Designing a minibinder against glyoxal reductase

The target is glyoxal reductase from Alloscardovia.

Target sequence: MPKTTPNTTHPHTLLLRNGVRIPALGFGTFQPSASAGEGISDETAEDAVFEALKVGYRLIDTAAFYQTEGAVGRAVRRAQDELGIAREEIFVTSKLWVTDTTYDGALRAYDRSLERSGLDYLDLYLIHNPMHDVFGAWRALTELYTAGRVKSIGVSNFRVLGSRTSLCSARLLRT

Starting binder: GRRLKMIYVLTIYFRETALEPGAPYEAFEFEVKNKRQLVKLIKDAKRLADNNPGYVFLLEMNPRWELV

A model of the two together, with the target as the first chain:
Amino acid sequence: MPKTTPNTTHPHTLLLRNGVRIPALGFGTFQPSASAGEGISDETAEDAVFEALKVGYRLIDTAAFYQTEGAVGRAVRRAQDELGIAREEIFVTSKLWVTDTTYDGALRAYDRSLERSGLDYLDLYLIHNPMHDVFGAWRALTELYTAGRVKSIGVSNFRVLGSRTSLCSARLLRT
Amino acid sequence: GRRLKMIYVLTIYFRETALEPGAPYEAFEFEVKNKRQLVKLIKDAKRLADNNPGYVFLLEMNPRWELV
Repeated sequence: MPKTTPNTTHPHTLLLRNGVRIPALGFGTFQPSASAGEGISDETAEDAVFEALKVGYRLIDTAAFYQTEGAVGRAVRRAQDELGIAREEIFVTSKLWVTDTTYDGALRAYDRSLERSGLDYLDLYLIHNPMHDVFGAWRALTELYTAGRVKSIGVSNFRVLGSRTSLCSARLLRT
Repeated sequence: GRRLKMIYVLTIYFRETALEPGAPYEAFEFEVKNKRQLVKLIKDAKRLADNNPGYVFLLEMNPRWELV
């Protein structure tokens, strides 16, 4: 069996407060509006993510709102099956949408993100926007983290004015 | 009449790792016309990231509507 030969040039990692390392180079896709129905096609998203993994990307970004979690999951599965890249080598981030930002909503939304992606866990789960019952949602995410059901938790889009990135403020972790 | 055309845009967000949380990212935008261009761009971005370990990079591929 041929082994996957690691690329000797890897993206560097950043150390999070909980001791987890997140790659400094990531790839994601974004559908501007779920209601429009005309965002990135599921097949295009899957292929793009797979090509990024093939090239050596190890951080993959998605969100419930992007409607690309299934495509990401399939691309990750293809990378495992076709490229021999282990699941634990791939850092997958998803995000809790505003309509689910409550204690009970966050717990259910995490399970739905796993169902849509076909993944057994996420490496990082973020509150997408600091809106609605953020404290309730944070409590739920903390419980998921403490139970070992997700590797890391954080928030996104804090201090987003003047920024052009959806990942600019992942506050990674309580330890 | 006039029409809207969907295109794909790859945005490369980056900033220095030493900056304070919440510091803004810089960005480059590229139109992606096909898979071959996508693969070239993501390879070039990885090379850029490999050569600049003091930075974080995030690539996003998104649709954009243009009036033609």

All structures and outcomes below are predictions from a model, and none has been checked by experiment.

1. Binder K43, in the helix, rests against target V55. What does reversing its charge with K43E do? Prediction: Computed binding stays about level, and the parent is kept. E43 still lies against V55, which suggests that this contact needs only the hydrocarbon stem common to both side chains.

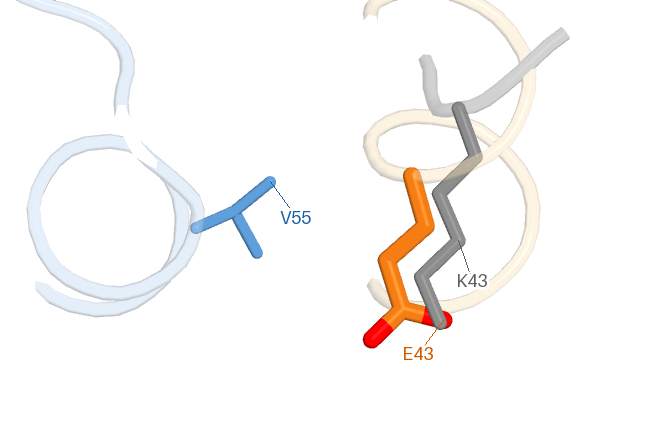
K43E beside target V55, with the old side chain gray, the new one orange and target residues blue. These views use one predicted model apiece and draw its polar contacts as dashes; the description keeps to bonds found in a majority of the models.

2. Binder E60, on strand 3, sits near the like charge of target D61. How does E60K fare? Prediction: The calculation has no clear preference, so E60 stays. K60 forms a salt bridge with D61 and a hydrogen bond to target Y66, but it also approaches target K95, perhaps exchanging one repulsion for another.

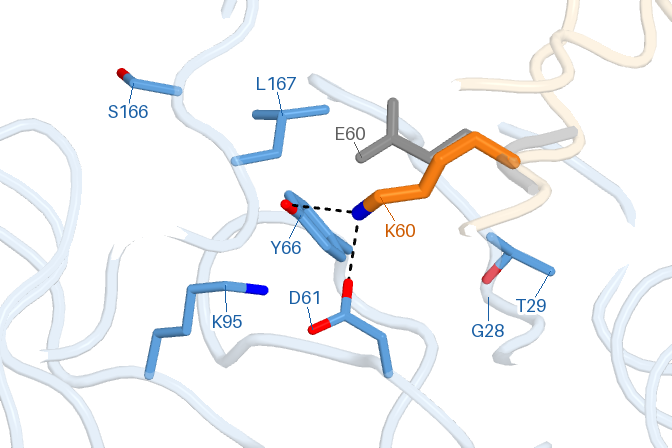
E60K with target D61, Y66 and K95.

3. Binder L59, on strand 3, pairs its backbone with target G26 and G28 and packs against target F27 and Y57. What follows from L59N? Prediction: Predicted affinity is lower, and the change is dropped. N59 keeps the backbone pairing and hydrogen-bonds to Y57, but leaves F27. The binder shifts, and its K35 and I42 lose contact with target E51. A polar amide probably suits this hydrophobic patch poorly.

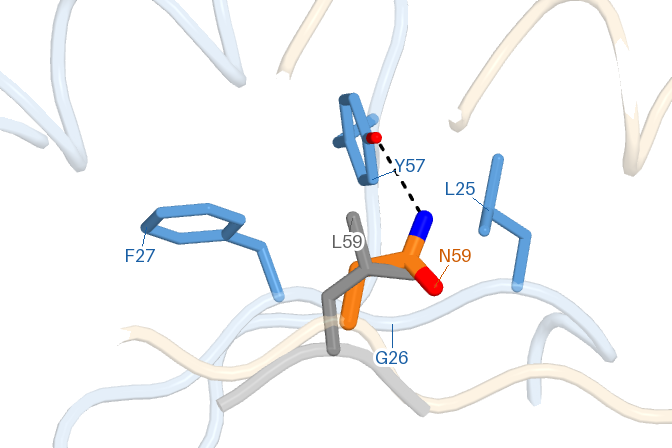
L59N with target G26, F27 and Y57.

4. Binder P63, on strand 3, touches target P32 and G39. What is the effect of P63I? Prediction: The designs are comparable by the score, and proline remains. I63 keeps G39 and trades P32 for target I40, apparently an even exchange of nonpolar contacts.

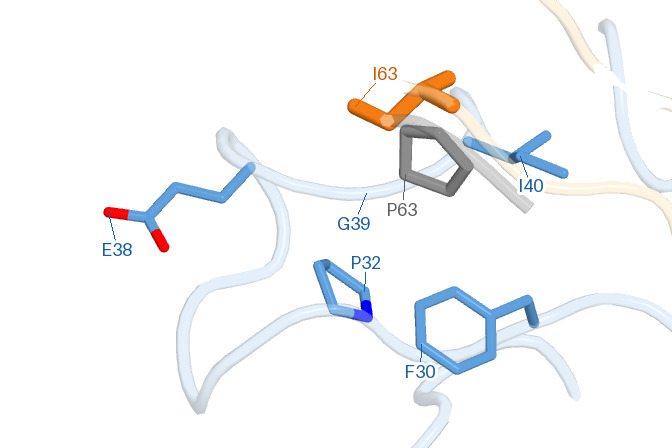
P63I with target P32, G39 and I40.

5. From the helix, binder I42 meets target F27, E51, A52, V55 and Y57, and its backbone hydrogen-bonds to Y57. How does I42L compare? Prediction: Computed binding goes up, and this design becomes the parent. L42 has the same partners. Elsewhere, binder M61 reaches target F27, and the backbones of binder T17 and D50 hydrogen-bond to target R174 and H12, respectively. Leucine branches farther from the backbone, which may let the helix settle better on this largely nonpolar surface.

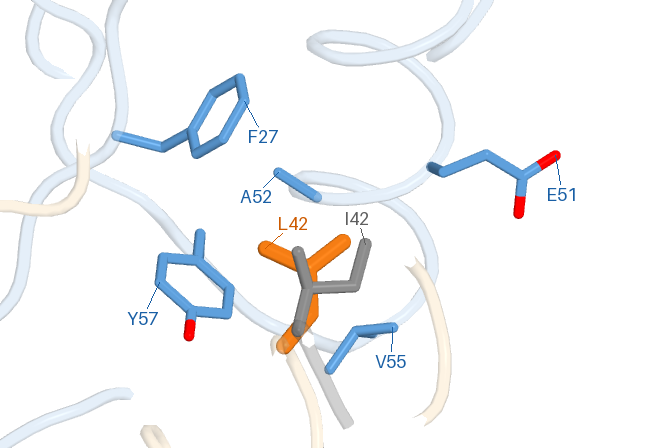
I42L among target F27, E51, A52, V55 and Y57.

6. Binder L58, on strand 3, lies over target G26 and F27. What happens with L58F? Prediction: Predicted affinity hardly moves, so leucine stays. The ring adds contact with target D61, while binder E60 moves away from that acid and binder D50 loses its bond to target H12. These effects may cancel.

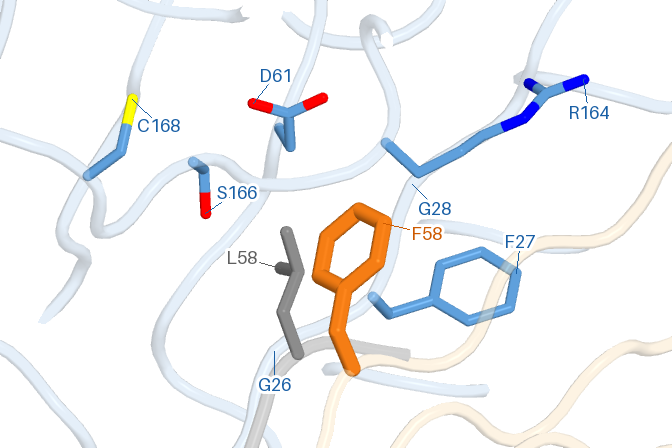
L58F with target G26, F27 and D61.

7. Binder K35, in the helix, leans on target E51 and forms a salt bridge with it. What does K35M do? Prediction: It is neither favored nor disfavored by the calculation, and the parent stands. M35 lies along target D47, A48 and E51, and binder T17 loses its bond to target R174. Broader packing plausibly makes up for the missing charge pair.

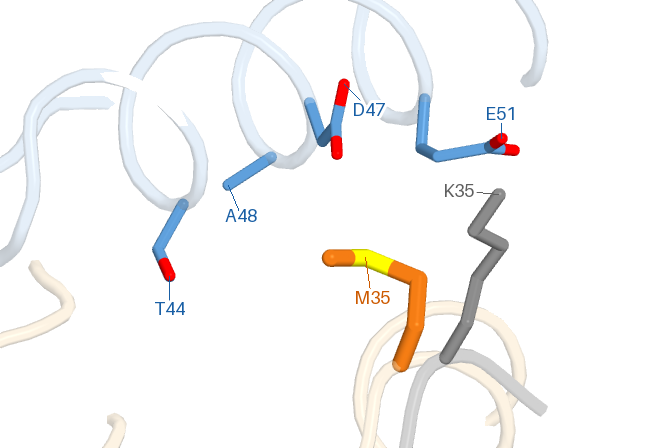
K35M with target D47, A48 and E51.

8. Binder F28, on strand 2, has no lasting target contact; binder A45, in the helix, grazes target Y57; and binder V56, on strand 3, rests on target L14 and A24. How do F28Y, A45V and V56A fare together? Prediction: The combination is superior by the score, and all three changes enter the parent. Y28 stays off the target, V45 brushes target L25 and Y57, and A56 only skims L14 and A24. Binder M6, M61 and P63 gain contact with target I40, T29 and Q31, respectively, while binder Y8, T17 and P63 lose target T44, R174 and G39. The binder may seat itself differently, but this round cannot credit any single change.

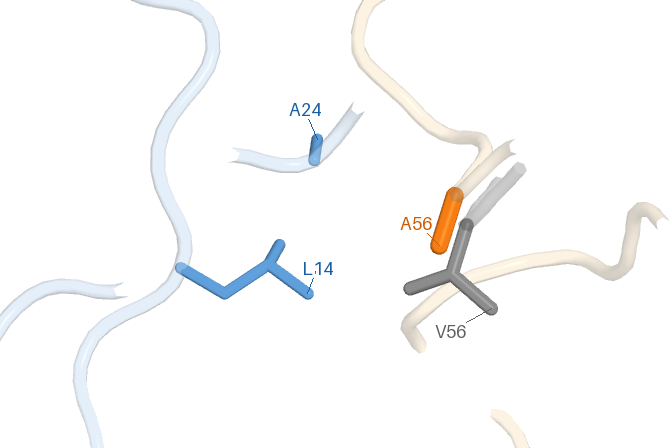
V56A with target L14 and A24.

9. Binder T11, on strand 1, makes no persistent contact with the target. What comes of T11N? Prediction: Predicted affinity is higher, and N11 is carried forward. It has no stable target partner either, but the pose shifts. Binder R15 now touches target L14 and hydrogen-bonds to the backbone of target T13, and binder Y8 replaces binder L10 against target F27. Binder T17 and L59 leave target L14 and Y57, respectively. The effect seems indirect, and contacts at position 11 do not explain it.

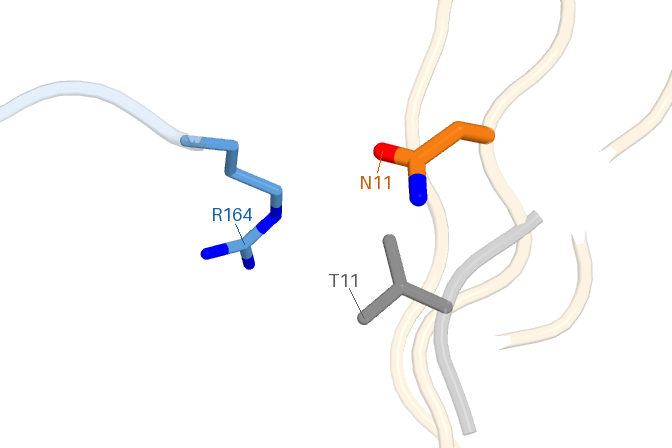
T11N near target R164, with the old binder laid onto the new pose.

10. Binder Y28, on strand 2, has no regular target partner. What does reverting it with Y28F do? Prediction: Computed binding is about the same, and Y28 stays. F28 also lies off the interface. The hydroxyl appears dispensable, which points toward A45V, V56A or both as the source of the gain in round 8.

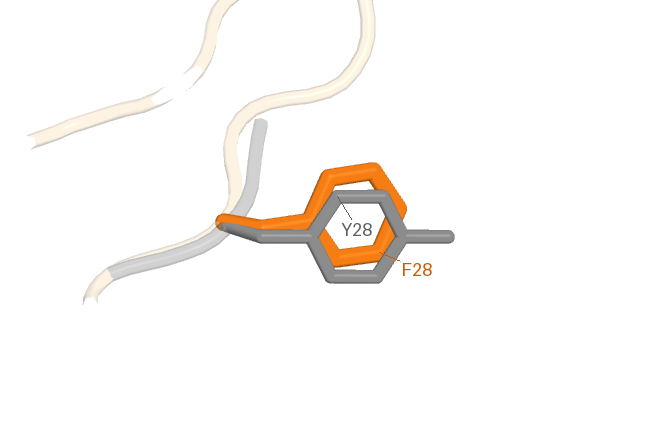
Y28F, with no target residue close enough to draw.

11. Binder K46, in the helix, lies across target L25, V55 and G56. How does K46M compare? Prediction: The calculation rates the two alike, so lysine is retained. M46 keeps those neighbors and adds target Y57, suggesting that the positive charge is not essential here.

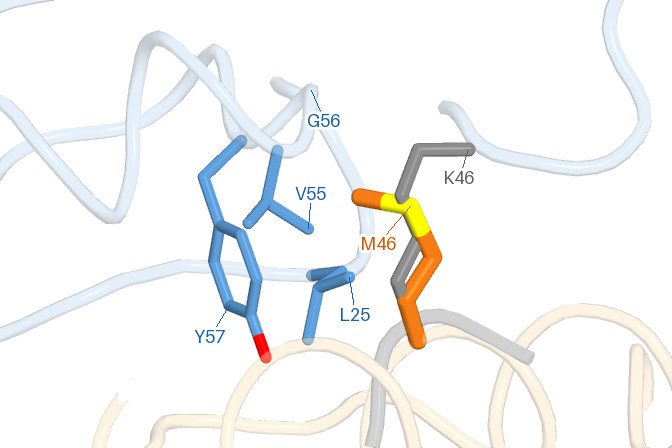
K46M with target L25, V55, G56 and Y57.

12. Binder K46 contacts target L25, V55 and G56. On strand 3, binder Y55 grazes target A24, and binder F57 pairs its backbone with target A24 and G26. What results from combining K46L, Y55F and F57L? Prediction: Predicted affinity is little changed, and none is adopted. L46 keeps only L25, F55 still brushes A24, and L57 preserves the pairing. Backbone bonds need no aromatic ring, which may explain the tolerance at 57, although the changes could mask one another.

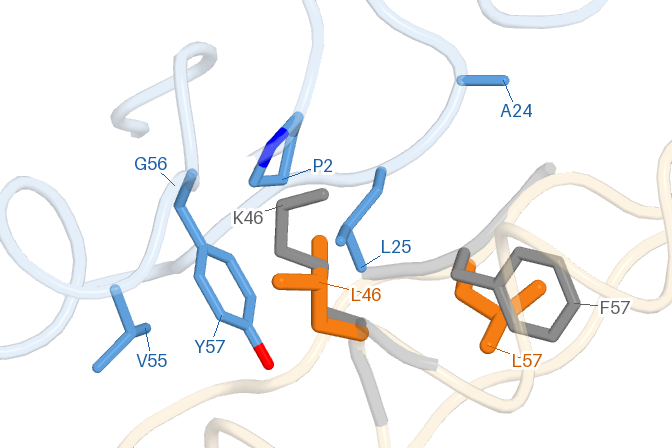
K46L and F57L with target A24, L25, V55 and G56.

13. In the current parent, binder E60 touches target G28 and F30 and remains near target D61. What does E60Y do? Prediction: It is roughly equal by the score, and the parent is kept. Y60 holds G28 and F30 without the like-charge pairing, while binder M61 loses target A45. Together with round 2, this suggests that the nearby acid costs little.

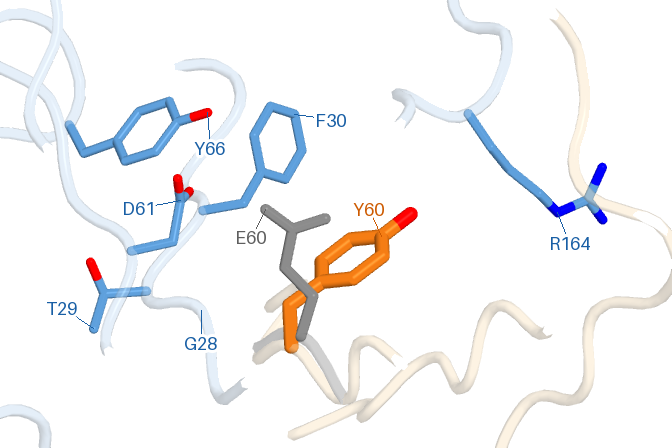
E60Y with target G28, F30 and D61.

14. Binder G22, in a loop, hydrogen-bonds through its backbone to target S166. What follows from G22E? Prediction: Computed binding holds steady, and glycine stays. E22 gives up that bond and rests against target R159, possibly an even trade.

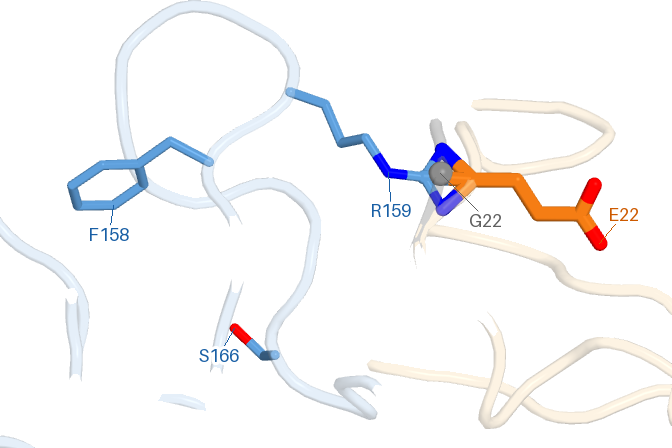
G22E with target F158, R159 and S166.

15. Binder N11 has no stable target contact. Binder R15, in a loop near the like charge of target R21, hydrogen-bonds to the backbone of target H10, P11 and T13 and touches P11 and L14. Binder W65, on strand 3, lies against target E38 and bonds to its backbone. How do N11R, R15K and W65F fare together? Prediction: The calculation favors neither design, so the parent stands. R11 finds no steady partner, K15 keeps only T13 and L14 and is clear of R21, and F65 touches E38 without the bond. The lost hydrogen bonds may be worth little, or relief of repulsion may offset them.

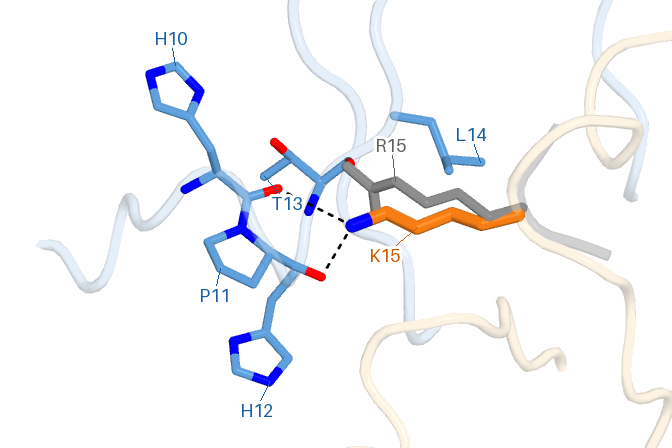
R15K with target H10, P11, T13 and L14.

16. Binder Y8, on strand 1, sits against target F27. What is the effect of Y8F? Prediction: Predicted affinity is similar, and tyrosine remains. F8 keeps the F27 contact, so the ring probably matters more than the hydroxyl. Elsewhere, binder P21 gains target R171 and binder M61 loses target A45.

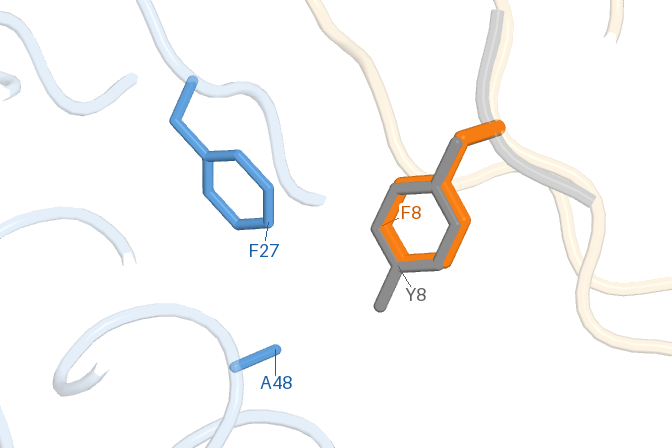
Y8F with target F27 and A48.

The best design is the parent from round 9, which carries T11N, F28Y, I42L, A45V and V56A. It is far superior to the start by the score, and its interface is predicted with confidence.

Final binder: GRRLKMIYVLNIYFRETALEPGAPYEAYEFEVKNKRQLVKLLKDVKRLADNNPGYAFLLEMNPRWELV

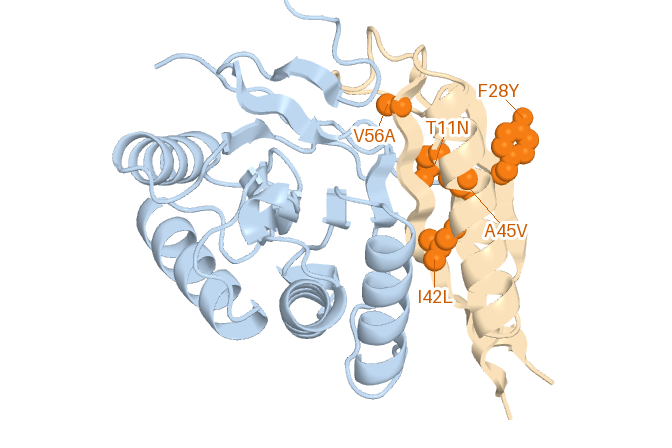
The final complex, with the target pale blue, the binder pale orange and side chains that differ from the start as orange spheres.

The predictions favor a binder whose residues 57, 59 and 61 pair their backbones with target A24, G26 and G28, while nonpolar side chains gather around target F27. Leucine is preferred to isoleucine at binder position 42, and position 59 appears to need a hydrophobic residue, with asparagine the substitution to avoid. Binder L58, M61 and an aromatic ring at 8 complete this cluster.

The calculation also favors binder V45 and A56, tested only in combination, and asparagine over threonine at 11, apparently through an indirect effect. Binder positions 35, 43, 46 and 60 tolerate changes of charge, and an added salt bridge at 60 or a larger ring at 58 brings no predicted gain.